Mutating a nanobody against a SnoaL-like domain-containing protein

The target is a SnoaL-like domain-containing protein from Pseudomonadota: MALFEKLVKSLESNTADDYLELLHPEYVFVRHQSGEEVAKEAWSATVTGMFNAMAEGKLSWSDTRCLYENDDILVYHNIGTFPDGTKESIIAVHTLRDGKIIRTESGATPLNL

The starting nanobody, numbered sequentially along its chain, is: QVQLVESGGGLVQAGGSLRLACIASGRTSGIRSMAWFRQAPGKEREFVAAISRRGDGTYYGESVKGRFTISRDNAKNTVYLQMNRLKPEDTAVYFCAAATEGFGFFRSESGYEFWGQGTQVTVSS

The two are predicted to dock like this:
């Protein structure tokens, strides 16, 4: 199963476990504006909160599409509807290592301002 | 760059009230949810309250629910924390935090990109 397919299936789960399994031990999330890198341990708390919000119907993903994938990179698009009622069109870039995500960089365009 | 500046801290007797304010400046148009966290000496930072971008969703830590009220005035880029029936256990440095991503899910520090320097609240018995 390609990593994009695993990612999509993980987002259909009720728990963060499958998503967190896709993350390399040295994973970092790169913040949109500051460029600060958030390590896996700290980011895992945010991922858990994301899945709790999804389970409560307060966060959802739509229009999820793979734009490019090989052994080194996964680029995808989706639309996030967030707990504060905002929608964003998101392009995310996952750098891959050993079949796992080691780095996420992304940008988001607000849709309902 | 977003800067957050807290104010309104101080010394108060148990049972009293304080109102904290956090003014955001800089590139504030990207700010989504905002929150208050607190840190007592020797403890990890604890979630206190969060408010959605439009102000209609509010969320509270269990230890403050019913006593604290978060609100915001988007015209002033300011978030407030009204703290009533204060207890010595509420003594802490209170930090304002702002999320610019959709990941400000109330309790997680890592969902908040920008942080203030904090304001001290001391509750005496």

All structures and binding outcomes here are computed predictions, which only experiments could confirm.

1. The first round tests R32H in the binder's CDR1, where the arginine lies against target F82 and T86, hydrogen bonds to T86 and forms salt bridges with D84 and E88. Versus the starting design, R32H is predicted to bind about equally well, so the start remains the current lead. The histidine only hydrogen bonds to target E88, and binder E101 loses its salt bridge to target R31. However, the backbones of binder R53 and R54 gain hydrogen bonds to target D84, which may offset these losses.

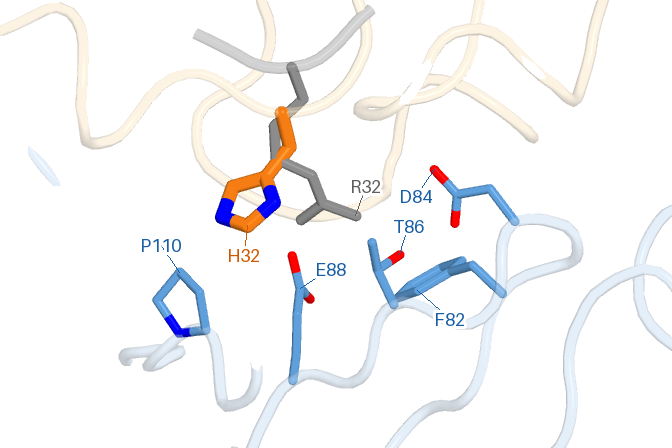
R32H is shown with target F82, D84, T86 and E88, with the old side chain in gray, the new one in orange and target residues in blue. Dashes in these pictures mark polar contacts in a single prediction; only those that persist from model to model count as bonds in the text.

2. G102K places a lysine in CDR3, where the glycine only grazes target F82 and P83. Predicted binding strength is lower than for the current lead, and G102 stays. The variant has no reliable pose from which to read contacts. One possibility is that the loop needs the small size or backbone freedom of glycine.

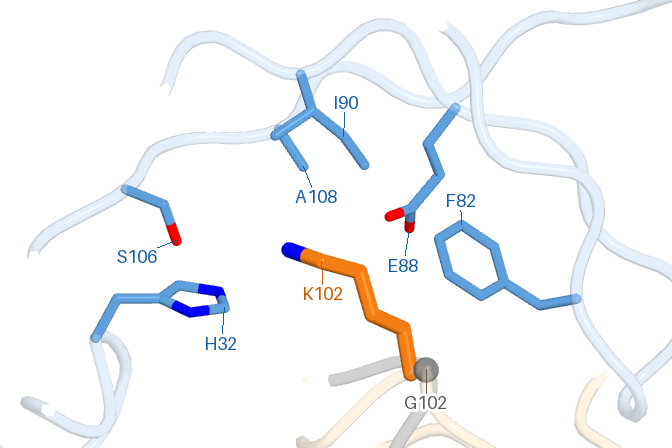
G102K is shown with target H32, F82, E88 and I90.

3. E101D shortens a CDR3 acid that touches target F29 and H32, hydrogen bonds to the H32 backbone and forms a salt bridge with R31. The model says E101D strengthens the interface, and it becomes the current lead. The aspartate keeps only the salt bridge. Elsewhere, binder Y59 gains packing and a hydrogen bond at target P83, and binder F106 reaches target L59, while binder E113 loses some contacts with target Q33 and S34. The shorter side chain may let the binder settle differently while preserving the charge pair.

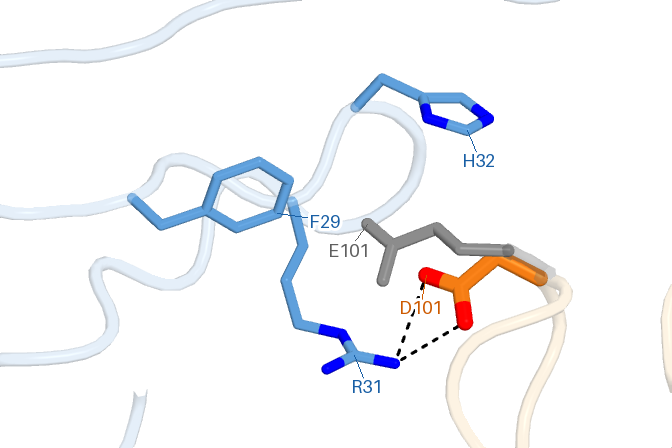
E101D is shown with target F29, R31 and H32.

4. D101Y replaces that aspartate, paired with target R31, with a large aromatic residue. In the prediction, this seems to hurt binding badly, so D101 is kept. No dependable binding pose emerges. Both acids could pair with the target's arginine, whereas tyrosine has no charge to offer and may be too bulky for the site.

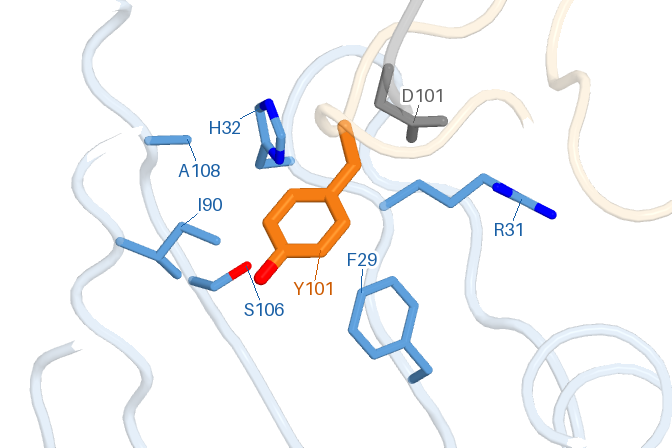
D101Y is shown with target F29, R31, H32 and I90.

5. R107N changes a CDR3 arginine that forms a salt bridge with target E56. Versus the current lead, the variant is predicted to bind worse, and R107 stays. The asparagine makes no lasting target contact. Binder F106 gains contact with target T46, while binder Y59 loses its packing against target P83. A short, neutral amide probably lacks both the reach and the charge to engage E56.

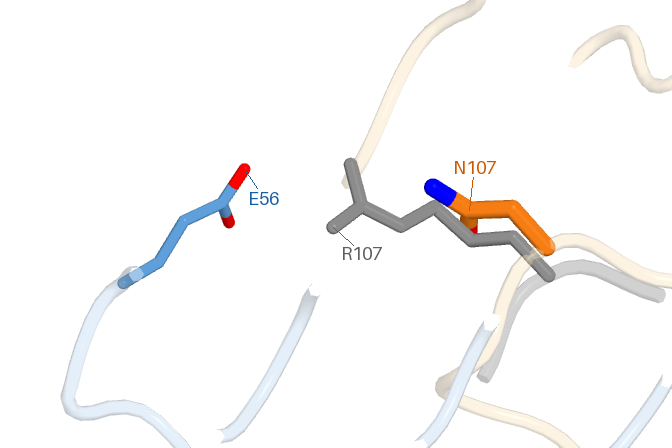
R107N is shown with target E56.

6. F105V puts a small branched side chain in place of a CDR3 ring that rests on target P83 and D84. Computed binding strength falls below that of the current lead, so the mutation is dropped. The model cannot place this variant with confidence. Valine is still hydrophobic, but it may be too short to cover the same surface.

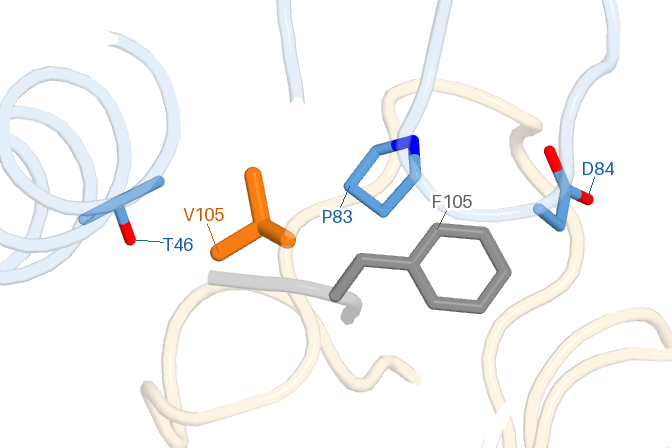
F105V is shown in an overlay of the two designs, with target T46, P83 and D84.

7. F103D introduces an acid where a CDR3 phenylalanine nestles against target F29, W43 and T46. The model says F103D greatly weakens the interface, and F103 is retained. The variant's pose is uncertain, so the explanation rests on general chemistry. Aspartate is costly to take out of water, and it is probably a poor partner for two aromatic side chains.

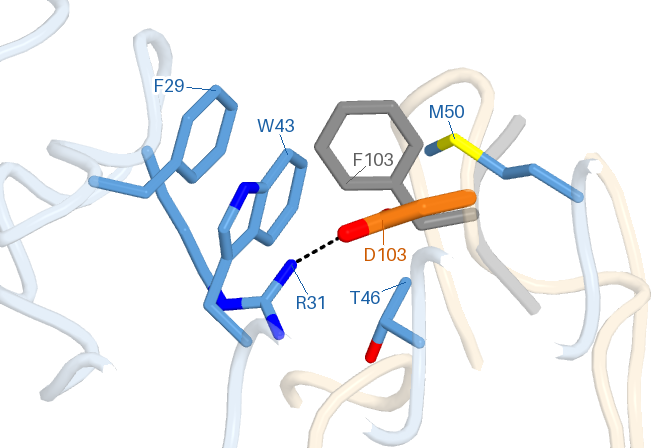
F103D is shown with target F29, R31, W43, T46 and M50.

8. G55T adds a side chain in CDR2, at a glycine with no consistent target contact. The prediction is that this helps binding greatly, and G55T joins E101D in the current lead. The threonine sits against target D84 and hydrogen bonds to its backbone. Binder S52 also gains packing and a hydrogen bond with D84, and binder R54 meets target T86. The threonine appears to anchor CDR2 on this target loop, enough to outweigh the loss of the salt bridge between binder R107 and target E56.

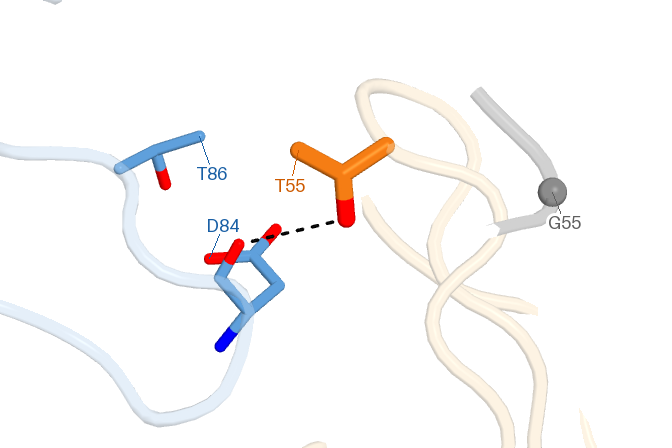
G55T is shown in an overlay of the two designs, with target D84 and T86.

9. T55R exchanges that threonine, with its packing and hydrogen bond at target D84, for a long, positive side chain. Predicted binding strength is about level with the current lead, which keeps T55. The arginine lies along target D84 and T86 and hydrogen bonds to the backbone of target N112 instead, while binder R54 loses a salt bridge to target E88. Both threonine and arginine touch D84, which suggests that filling this space matters more than one particular hydrogen bond.

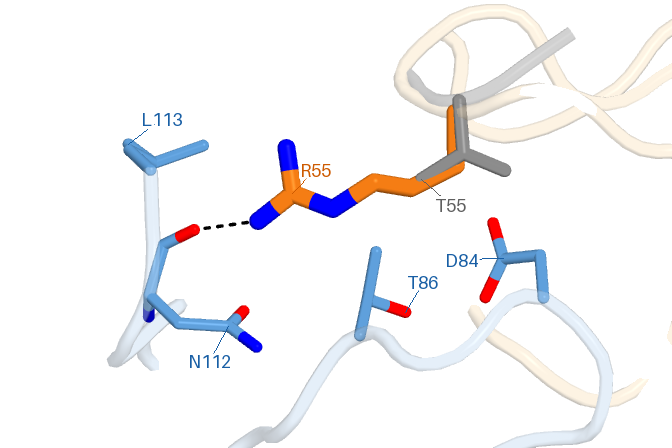
T55R is shown with target D84, T86, N112 and L113.

10. S108A removes the hydroxyl from a CDR3 serine that touches A45 and hydrogen bonds to T46 on a target helix. The model says S108A strengthens the interface, and it is carried forward with E101D and G55T. The alanine fits against both A45 and T46, with no contact changes elsewhere. A methyl group may suit this spot because the serine's hydrogen bond did not repay the cost of stripping water from its hydroxyl.

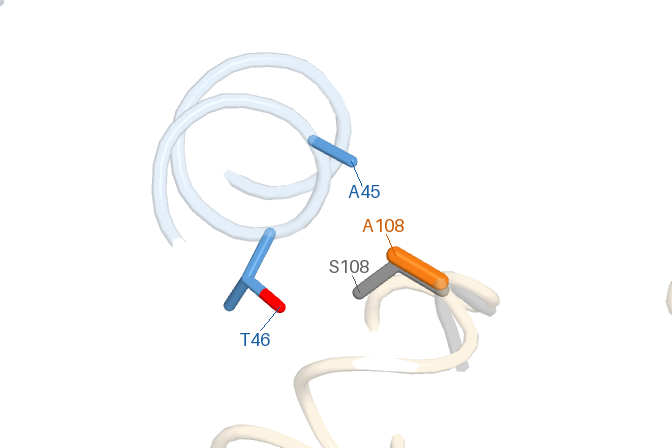
S108A is shown with target A45 and T46.

11. F105L tries leucine in place of the CDR3 ring, which now contacts target F82, P83 and D84. As modelled, this seems to hurt binding, so F105 stays. The leucine keeps P83 and D84 but misses F82. Since valine also fell short, the position probably benefits from the reach and flat face of an aromatic ring.

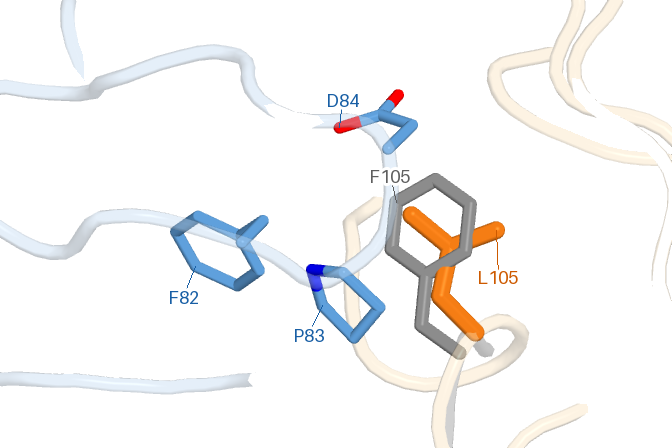
F105L is shown with target F82, P83 and D84.

12. S110V alters a CDR3 serine that touches target A42 and hydrogen bonds to target T46 and the A42 backbone, while its own backbone bonds to target R31. Versus the current lead, S110V is predicted to bind far worse and is set aside. The valine keeps the backbone bond and touches A42 and T46, but both side-chain hydrogen bonds are gone. Binder G111 also loses its bond to T46, and binder F105 leaves target F82. New links from binder G111 and E113 to target R31 do not compensate, so this hydroxyl, unlike that at binder position 108, seems important for holding the loop against the helix.

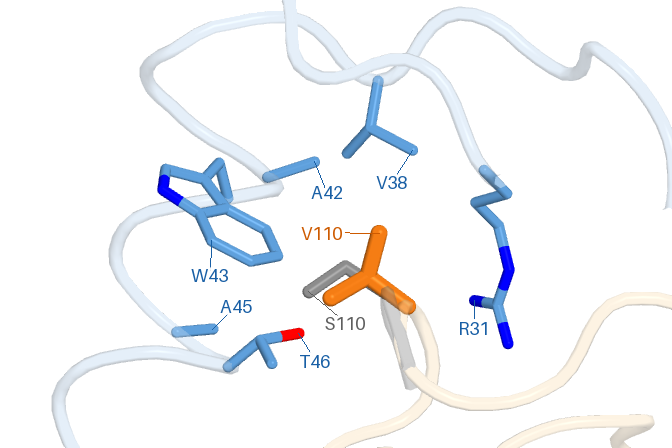
S110V is shown with target R31, A42, W43 and T46.

13. G102P puts a rigid residue at the CDR3 glycine, which only brushes target F82. Binding strength is predicted to be lower than for the current lead, and the glycine again stays. The proline does pack against F82, but binder F105 and F106 both lose contact with that residue. Together with the lysine result, this suggests that a small, flexible residue here lets the nearby rings take their places.

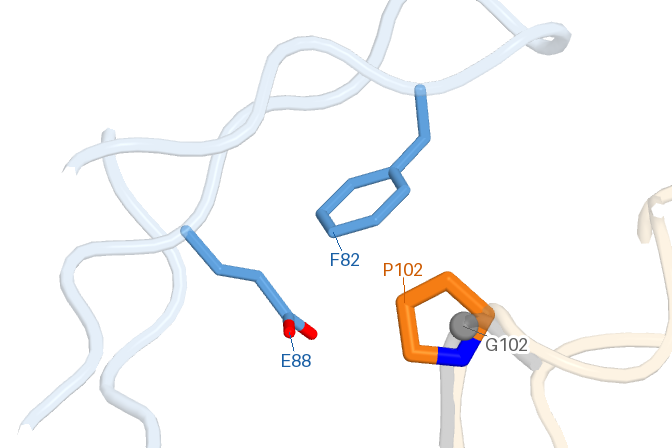
G102P is shown with target F82 and E88.

14. F106G removes a CDR3 ring that contacts target G49, M50, A53, L59, F82 and P83. The model says F106G weakens the interface, so F106 is kept. The glycine merely skims target T46, G49 and M50. Binder F103 picks up target M50, and binder G111 and E113 engage target R31, but these adjustments apparently cannot replace a ring filling a broad hydrophobic patch.

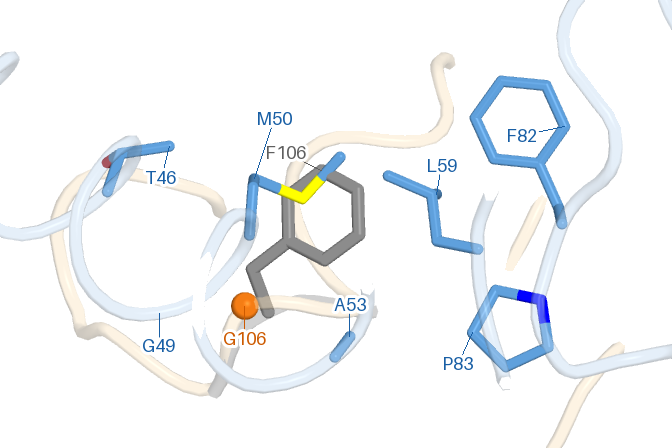
F106G is shown with target G49, M50, A53, L59, F82 and P83.

15. T100A trims a CDR3 threonine that leans on target Q33. The mutation seems not to matter for predicted binding, and the current lead keeps T100. Alanine still touches Q33, so the threonine's hydroxyl and extra methyl group probably contribute little.

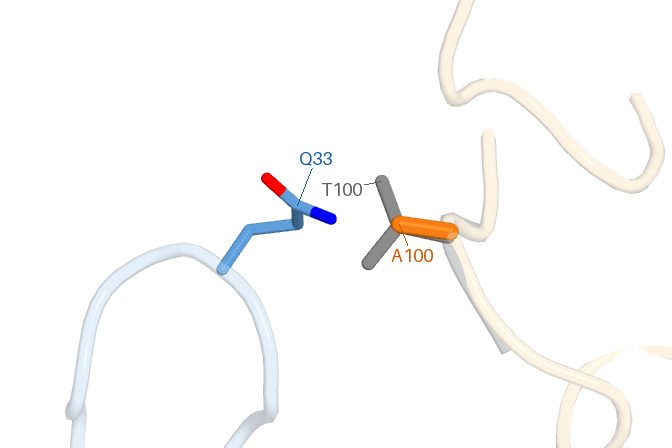
T100A is shown with target Q33.

16. F103Y adds a hydroxyl to the CDR3 ring seated against target F29, W43 and T46. Versus the current lead, F103Y is expected to bind about equally well, and F103 stays. The tyrosine contacts the same residues. Set beside the aspartate result, this suggests that the site accepts a polar group as long as the aromatic ring remains.

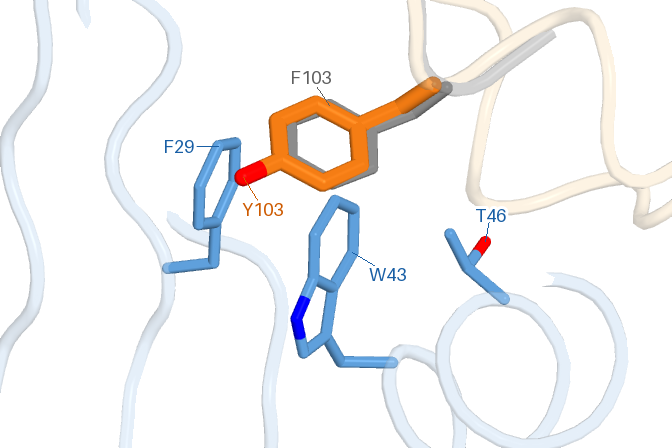
F103Y is shown with target F29, W43 and T46.

The best design overall is G55T/E101D/S108A. It is predicted to bind far better than the start, with moderate confidence in the modelled interface.

Its sequence is: QVQLVESGGGLVQAGGSLRLACIASGRTSGIRSMAWFRQAPGKEREFVAAISRRTDGTYYGESVKGRFTISRDNAKNTVYLQMNRLKPEDTAVYFCAAATDGFGFFRAESGYEFWGQGTQVTVSS

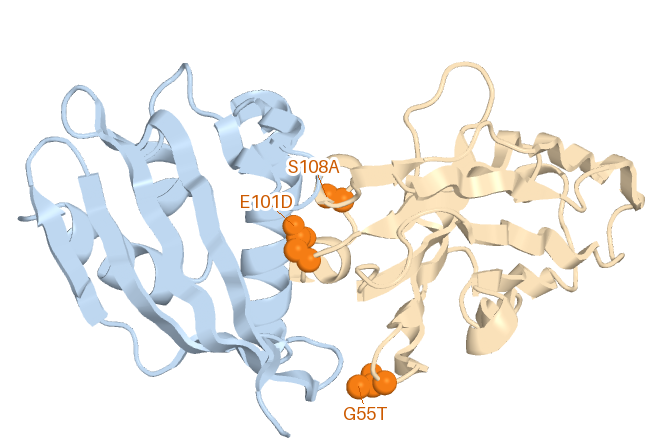
The final complex is shown with the target in pale blue, the binder in pale orange and the side chains of G55T/E101D/S108A as orange spheres.

Against this target, the predictions favor a binder with an aromatic core in CDR3. Binder position 103 takes phenylalanine or tyrosine against target F29, W43 and T46. Binder F105 covers target F82, P83 and D84, and binder F106 spans the patch from the helix at target M50 to F82. Along that helix, the predictions prefer alanine at binder position 108 and a hydrogen-bonding serine at 110.

Around this core, they favor a side chain at binder position 55 that reaches target D84, either threonine or arginine, with binder S52, R54 and Y59 engaging the same region. Aspartate is the best residue tried at binder position 101, and arginine is preferred to asparagine at 107. Neither salt bridge appears in the final interface, however, so contacts explain these preferences only partly. Binder position 32 tolerates histidine, and 100 tolerates alanine.

The changes to avoid in the binder, according to the predictions, are an acid at 103, smaller non-aromatic residues at 105 or 106, tyrosine at 101, lysine or proline in place of G102, and valine in place of the serine at 110.